Side-chain changes in a minibinder against a YopX domain protein

The target is a YopX protein domain-containing protein from Chlamydiia, and the sequence used may be a single domain of it.

Target sequence: MNITHYTGYFHDGTLLKIDHRDNRIVFTLESAEVDPLEIGDKSILSQSNTLFGKLHLNEIKSIKVDPQPCKKMLCKTHDSGEILDLEVSSGKIFLLISWADYPPKPETNDVSSIEIEAEHIYWENMPSAKGYKFRR

Starting minibinder, 68 residues: MKILEELYDIISHEKEKVKQELLENVQYMRENGDDSKKSRKKLRKLKIQLKRYFSMLQFIKKKMKKNQ

Folding the sequences together gives this model.
């Protein structure tokens, strides 16, 4: 599945998890609900009619957060992350995330822009996931 | 069909302007250590506006597909 044809469905979607180890990053993402009639191949959608899966970045060349070079491991520190924009091209991604925390934590309005260059970028589509158990 | 395509292009251009302004605001806040209420209010307004433009673009694209 070529994710570059589907990135438009990820606005209003969710960043569920960031796994950053060594020279690899994996983002667990879920799109907003997709009308199955628009997608052509309904088998790529989860039971909730979302695109759910993992965006794999291997052999990281650079990471920029809020266009500053980032030397730290990326991690998800907020209760939720809403995807405002997702762009994927050969060797580069751009991810714009609106962070939120839930009570009893104070409300946040933080936004992060994340740009990553990597040698290999591919999407692991997970339409057979049993919903809530894979969203963690 | 031509009208929908023109509208999509106009809204897409406006969306890119808001996105760029949002990125500039985030960069300014980071570079200057600015966590002021004024800057955070501006960030919230830009975020809301960006989401509205994305919703408009999704709606227009759906209408274009129905009219084929």
């Amino acid at each position: 599945m070529n994710i570059t044809h589907y990135t438009g469905y990820f606005h209003d979607g969710t960043l569920l998890k960031i796994d950053h180890r060594d020279n690899r990053i994996v983002f667990t993402l879920e799109s907003a609900e997709v009308d199955p009639l628009e997608i052509g191949d309904k088998s790529i959608l989860s039971q909730s009619n979302t695109l759910f899966g993992k965006l794999h970045l291997n052999e990281i060349k650079s990471i920029k957060v809020d266009p500053q070079p980032c030397k730290k491991m990326l991690c998800k520190t907020h209760d939720s992350g809403e995807i405002l924009d997702l762009e994927v091209s050969s060797g580069k991604i751009f991810l714009l995330i609106s962070w939120a925390d839930y009570p009893p934590k104070p409300e946040t309005n933080d936004v992060s822009s994340i740009e990553i260059e990597a040698e290999h970028i591919y999407w692991e589509n997970m339409p057979s996931a049993k919903g809530y158990k894979f969203r963690r | 069909m031509k009208i929908l395509e023109e509208l999509y292009d106009i809204i897409s251009h406006e969306k890119e302007k808001v996105k760029q302004e949002l990125l500039e605001n985030v960069q300014y806040m980071r570079e200057n250590g600015d966590d002021s209420k004024k800057s955070r209010k501006k960030l919230r307004k830009l975020k809301i506006q960006l989401k509205r433009y994305f919703s408009m673009l999704q709606f227009i694209k759906k209408k274009m597909k129905k009219n084929q």

The site centres on target strands that present hydrophobic Leu84, Phe94, Leu96 and Val111 alongside acidic Asp85 and Glu87. Two binder helices cover it, the first also reaching target Asp66 and the second extending to target His11 and Glu38. All structures and outcomes here are computed rather than measured, so each statement about binding is a prediction from a modelled interface. Each mutant is made from, and compared with, the parent sequence, meaning the best design up to that point.

1. With alanine in place of Val26 and isoleucine in place of Lys62, the binder is expected to bind more tightly. Position 26 gives up its contact with target Asp66, and position 62 exchanges a salt bridge to target Glu38 for packing against the same residue. Neither original interaction seems essential, although the gain cannot be assigned to either change. Both enter the parent sequence.

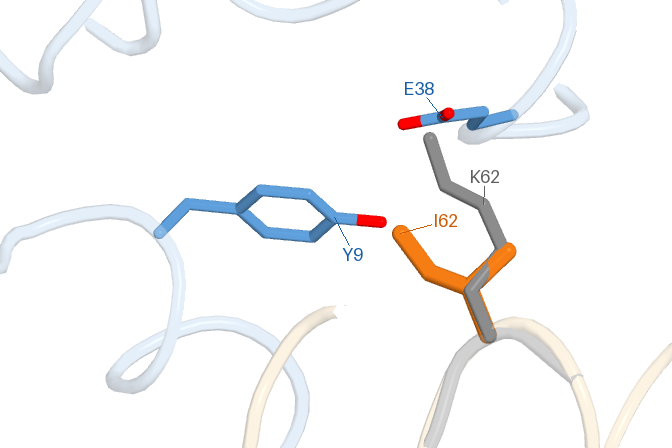
Isoleucine (orange) in place of Lys62 (gray), with target Tyr9 and Glu38 (blue) and the old binder laid onto the new pose. These views use one predicted model apiece and draw its polar contacts as dashes; the discussion ignores those that don't recur across predictions.

2. Isoleucine in place of Lys51, together with threonine in place of Gln58, is predicted to make the binder bind worse. Ile51 still rests on target Leu84 but cannot keep the salt bridge to Glu82. Thr58 retains target Tyr9, leaves His11 and hydrogen-bonds to the Gly8 backbone. The lost contacts may outweigh the new bond, and neither change is kept.

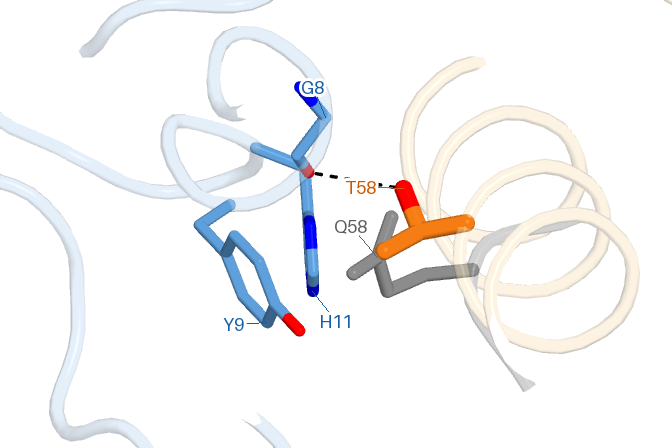
Threonine in place of Gln58, with target Gly8, Tyr9 and His11.

3. The binder bearing alanine in place of Phe54 is modelled to engage the target about as tightly as the parent sequence does. Ala54 touches target His11 but no longer reaches Asp85, which gains a salt bridge from binder Lys15. The aromatic ring appears dispensable, perhaps because other contacts compensate. The parent sequence is unchanged.

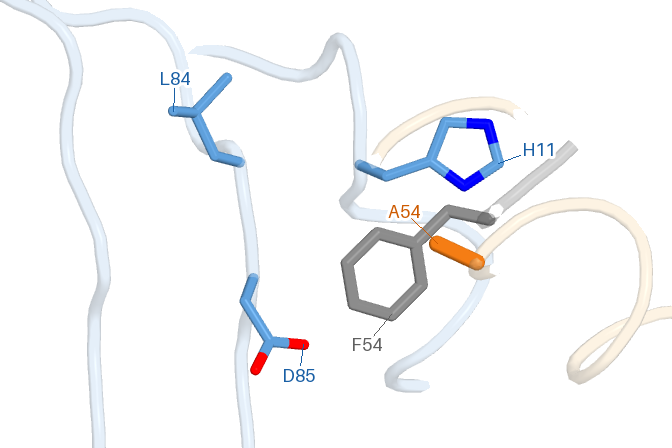
Alanine in place of Phe54, with target His11, Leu84 and Asp85.

4. The changes are glutamine in place of Arg30 and tyrosine in place of Leu43, and the predicted hold is far looser. In the parent sequence, Arg30 pairs with target Asp66 while Leu43 lies against target Asn109 and Val111. The mutant cannot be placed reliably on the target, so no new contacts explain the loss. It is set aside.

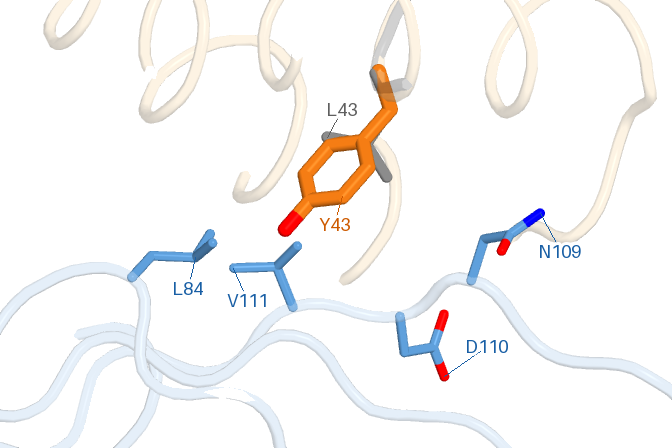
Tyrosine in place of Leu43, laid onto the earlier design's pose, with target Leu84, Asn109, Asp110 and Val111.

5. Per the model, leucine in place of Phe54 with asparagine in place of Gln58 probably boosts affinity. Leu54 preserves the ring's contacts with target His11 and Asp85, while position 58 shifts from target Tyr9 and His11 to Gly8. Binder Lys15 also gains salt bridges to target Asp85 and Glu87. The smaller pair may let the helices settle more favourably, and both changes are carried forward.

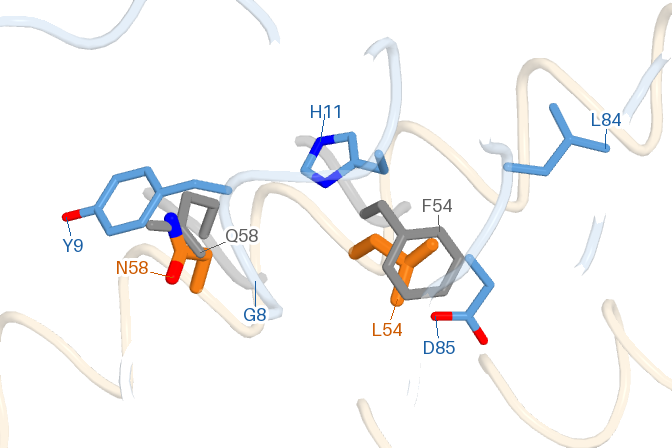
Leucine in place of Phe54 and asparagine in place of Gln58, with target Gly8, Tyr9, His11, Leu84 and Asp85.

6. With methionine in place of Leu23, the binder is expected to bind more tightly. Leucine only grazes target Leu96 and Ser113, whereas methionine packs against Leu96. Its longer, unbranched side chain plausibly reaches hydrophobic surface that leucine leaves poorly covered. Met23 joins the parent sequence.

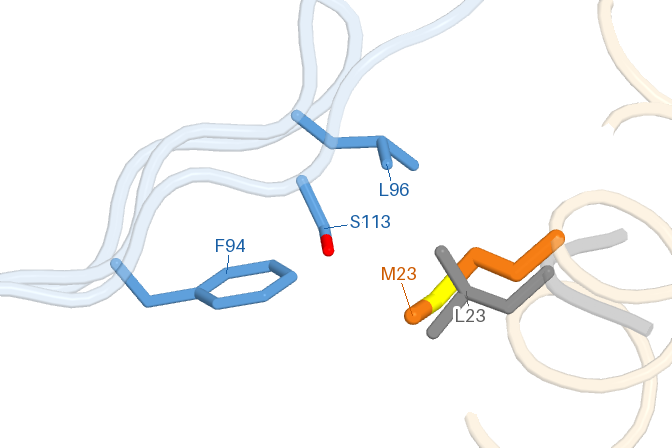
Methionine in place of Leu23, with target Phe94, Leu96 and Ser113.

7. Isoleucine in place of Leu43, together with valine in place of Leu50, is predicted to make the binder bind far worse. Position 43 goes from packing against target Asn109 and Val111 to merely brushing Asn109. Position 50, already marginal against target Leu84 and Leu96, keeps only a faint contact with Leu84. Both new residues branch near the backbone, which may cost reach and helix stability. Neither is retained.

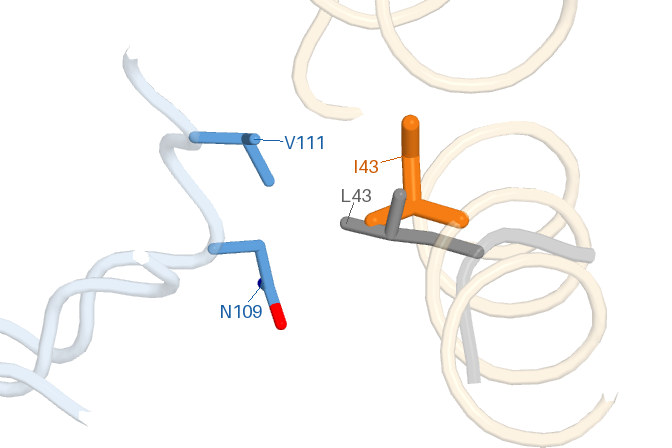
Isoleucine in place of Leu43, with target Asn109 and Val111.

8. The binder bearing glutamine in place of Lys47 is modelled to engage the target less tightly than the parent sequence does. Gln47 still lies against target Leu84, but the hydrogen bond to Ser98 disappears, and binder Asp35 and Leu43 lose target Asn109. Lysine probably fits because its long stem covers hydrophobic surface while its amine reaches a polar partner. Lys47 stays.

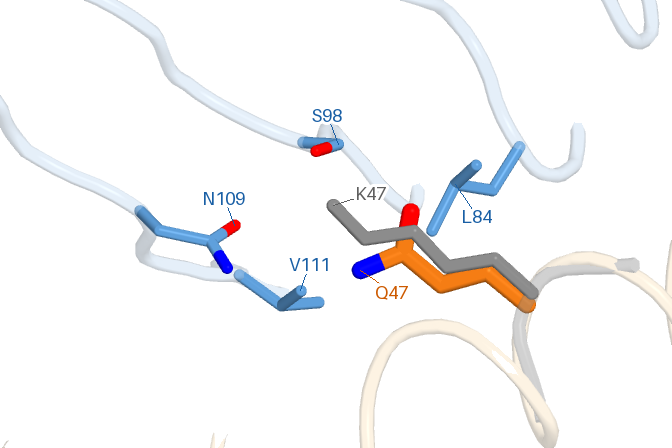
Glutamine in place of Lys47, with target Leu84, Ser98, Asn109 and Val111.

9. The change is arginine in place of Leu54, and the predicted hold is far looser. Arginine keeps the contact with target His11 and turns packing against Asp85 into a salt bridge, so the contacts offer little explanation. Confining a long, charged side chain here may cost more than the ion pair returns, and binder Glu16 also comes near the like charge of target Asp85. Leu54 is kept.

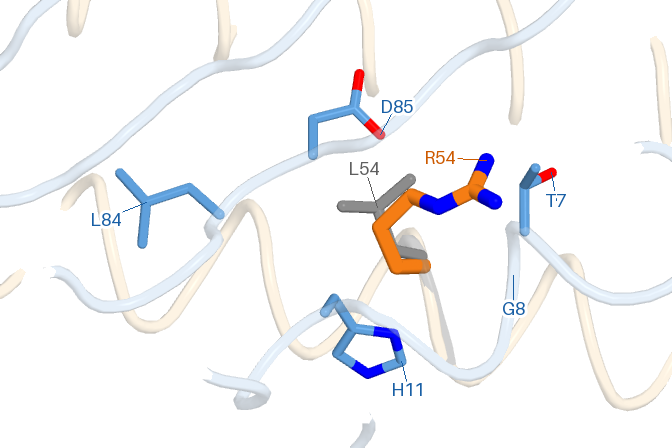
Arginine in place of Leu54, with target Thr7, Gly8, His11, Leu84 and Asp85.

10. Per the model, serine in place of Met29 with valine in place of Leu43 probably lowers affinity. Position 29 loses a glancing contact with target Asn109, and Val43 reaches that residue but no longer target Val111. Binder Lys47 gains a salt bridge to target Glu82, but binder Leu22 withdraws from target Leu84 and Val111. Thinner hydrophobic coverage is a likely cause, and the mutant is dropped.

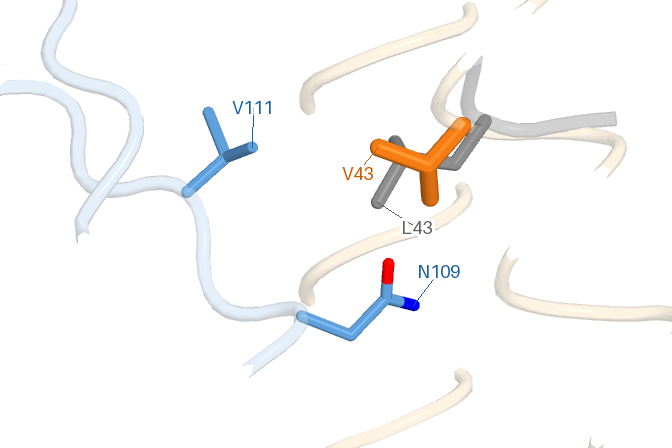
Valine in place of Leu43, with target Asn109 and Val111.

11. With arginine in place of Met23, the binder is expected to bind less tightly. Arginine maintains packing against target Leu96 and adds a hydrogen bond to Ser113 and a salt bridge to Glu115. These contacts do not account for the decline, which may reflect the cost of stripping water from a charge beside the hydrophobic patch. Met23 remains.

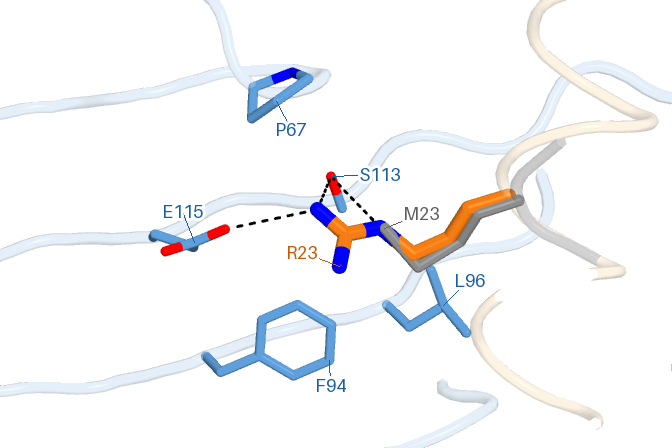
Arginine in place of Met23, with target Pro67, Phe94, Leu96, Ser113 and Glu115.

12. Phenylalanine in place of Leu50, together with glycine in place of Asn58, is predicted to make the binder bind far worse. Phe50 packs against target Leu84 and Asp85, where leucine hardly met the surface, while Gly58 loses target Gly8. The ring may displace neighbouring contacts, or glycine may destabilise the helix, and this mutant cannot distinguish the two. Neither change is adopted.

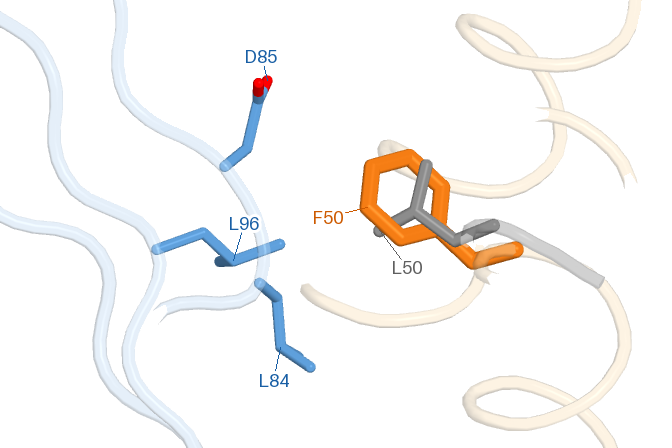
Phenylalanine in place of Leu50, with target Leu84, Asp85 and Leu96.

13. The binder bearing tyrosine in place of Glu16 and lysine in place of Leu22 is modelled to engage the target far less tightly than the parent sequence does. Before the changes, Glu16 sits near the like charge of target Glu87, and Leu22 covers target Leu84 and Val111. No dependable pose emerges afterwards. A charge on that hydrophobic surface is a plausible cause, though tyrosine may contribute. Both changes are discarded.

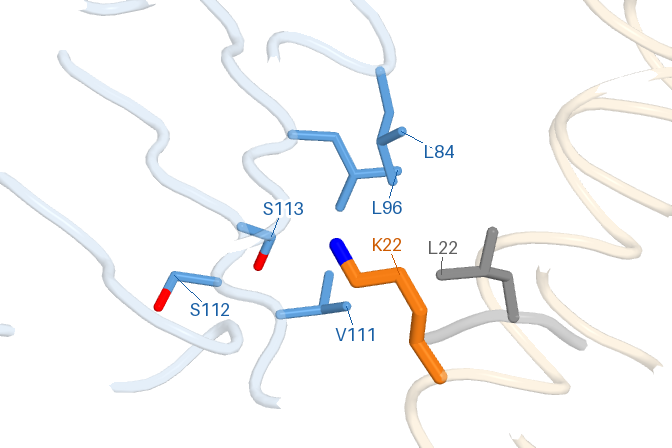
Lysine in place of Leu22, laid onto the earlier design's pose, with target Leu84, Leu96, Val111, Ser112 and Ser113.

14. The changes are valine in place of Leu54 and phenylalanine in place of Ile62, and the predicted hold is looser. Val54 keeps target His11 but loses Asp85, position 62 moves from target Tyr9 to Glu38, and binder Ser55 loses its hydrogen bond to target His11. Since Ala54 also gave up the Asp85 contact without evident penalty, shortening alone is an incomplete explanation. The parent sequence stands.

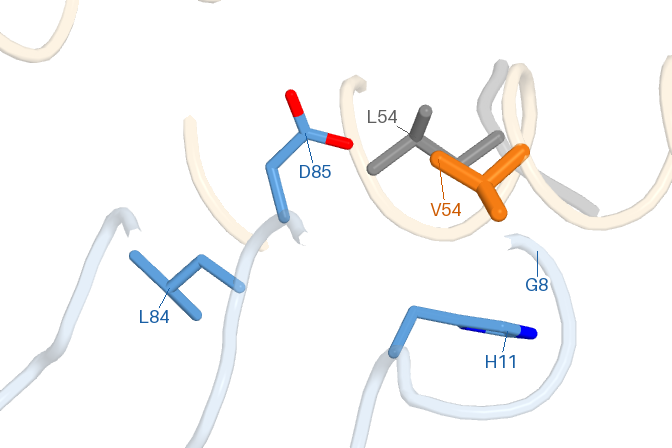
Valine in place of Leu54, with target Gly8, His11, Leu84 and Asp85.

15. Per the model, isoleucine in place of Lys19 with tyrosine in place of Lys51 probably leaves affinity about the same. Position 19 loses its salt bridges to target Asp85 and Glu87, and position 51 those to target Asp12 and Glu82. Packing may compensate, as Ile19 lies against target Asp85, Phe94 and Leu96, and Tyr51 against target His11 and Asp12. Both lysines stay.

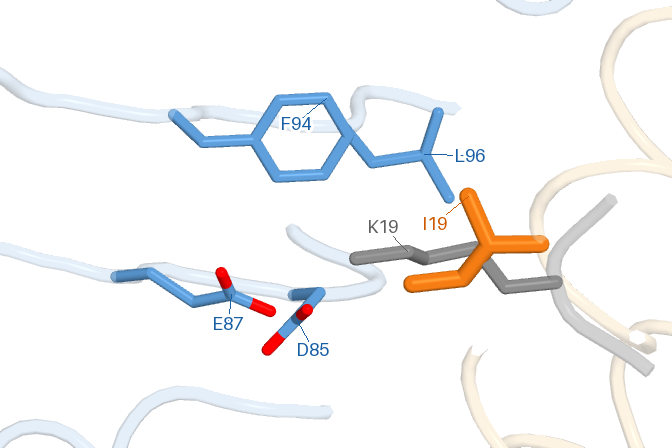
Isoleucine in place of Lys19, with target Asp85, Glu87, Phe94 and Leu96.

16. With glutamine in place of Arg30, the binder is expected to bind about as tightly. Salt bridges to target Asp66 and Asp110 and a hydrogen bond to the Val111 backbone fade to slight contacts, suggesting that they bring little net benefit. This also points to Tyr43 as the likelier liability in mutant 4, although the parent sequence differed. Arg30 is retained.

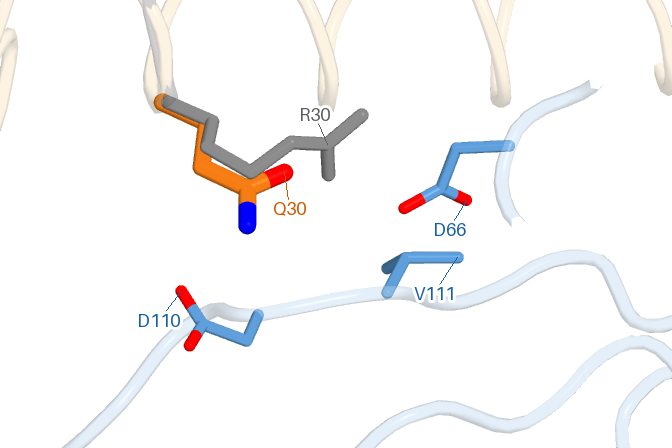
Glutamine in place of Arg30, with target Asp66, Asp110 and Val111.

17. Arginine in place of Lys19 is predicted to make the binder bind better. Arginine preserves the salt bridges to target Asp85 and Glu87 and the contacts with Phe94 and Leu96, and adds packing against Asp85. Binder Leu50 also settles onto target Leu84. The broad guanidinium group probably covers this acidic edge better than an amine does. Arg19 enters the parent sequence.

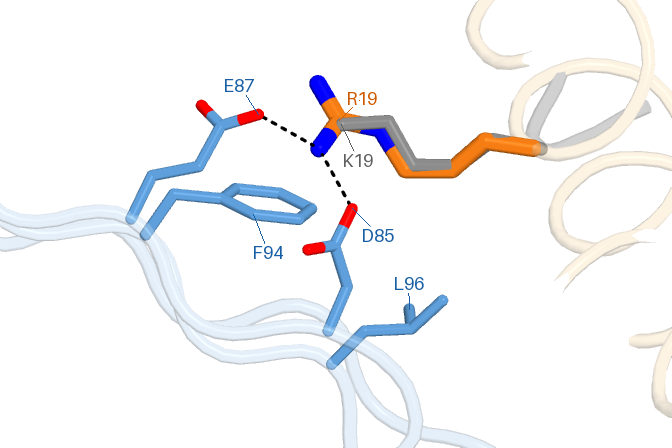
Arginine in place of Lys19, with target Asp85, Glu87, Phe94 and Leu96.

18. The binder bearing aspartate in place of Ser55 is modelled to engage the target about as tightly as the parent sequence does. Either side chain hydrogen-bonds to target His11, and the added charge appears to make little difference. Ser55 is kept.

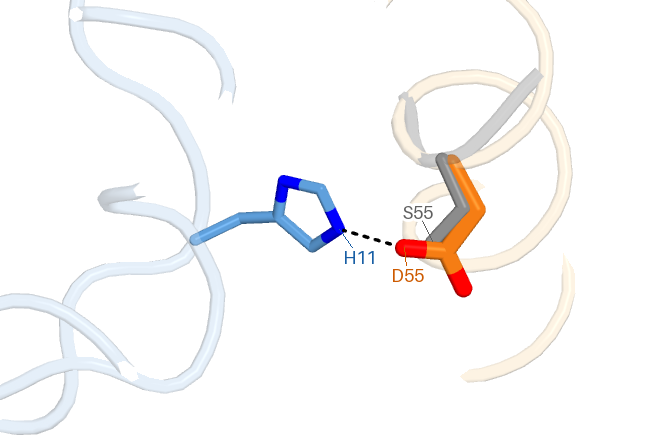
Aspartate in place of Ser55, with target His11.

The best design overall is mutant 17, which differs from the start by Arg19, Met23, Ala26, Leu54, Asn58 and Ile62. It is predicted to bind far better than the starting minibinder, and its interface is modelled with confidence.

Final sequence: MKILEELYDIISHEKEKVRQELMENAQYMRENGDDSKKSRKKLRKLKIQLKRYLSMLNFIKIKMKKNQ

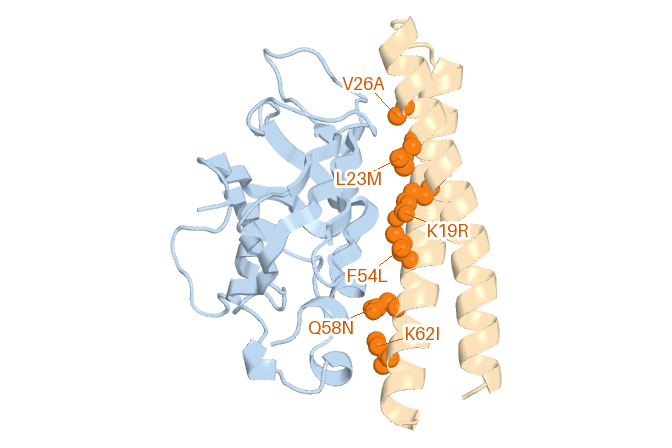
The final complex, with the target in pale blue, the binder in pale orange and the side chains that differ from the start as orange spheres.

Against this target, the predictions favour aliphatic coverage of the hydrophobic strands, with positive charge at their acidic edge. The clearest preferences come from single changes: binder Arg19 against target Asp85 and Glu87, Met23 against target Leu96, and Lys47 spanning target Leu84 and Ser98. Leucines at binder positions 22, 43 and 50 between them cover target Leu84 and Val111 and appear worth preserving, though each was replaced only alongside another change. Binder Leu54 with Asn58, and Ala26 with Ile62, are favoured as pairs, while position 30 tolerates glutamine and position 55 aspartate.

The predictions disfavour arginine at binder positions 23 and 54, despite the salt bridges it forms, and glutamine at 47. With less certainty, they argue against lysine at 22, tyrosine or β-branched residues at 43, and phenylalanine at 50 combined with glycine at 58. Charge appears most useful where a long side chain can lie across the hydrophobic patch and end at the acidic residues beside it.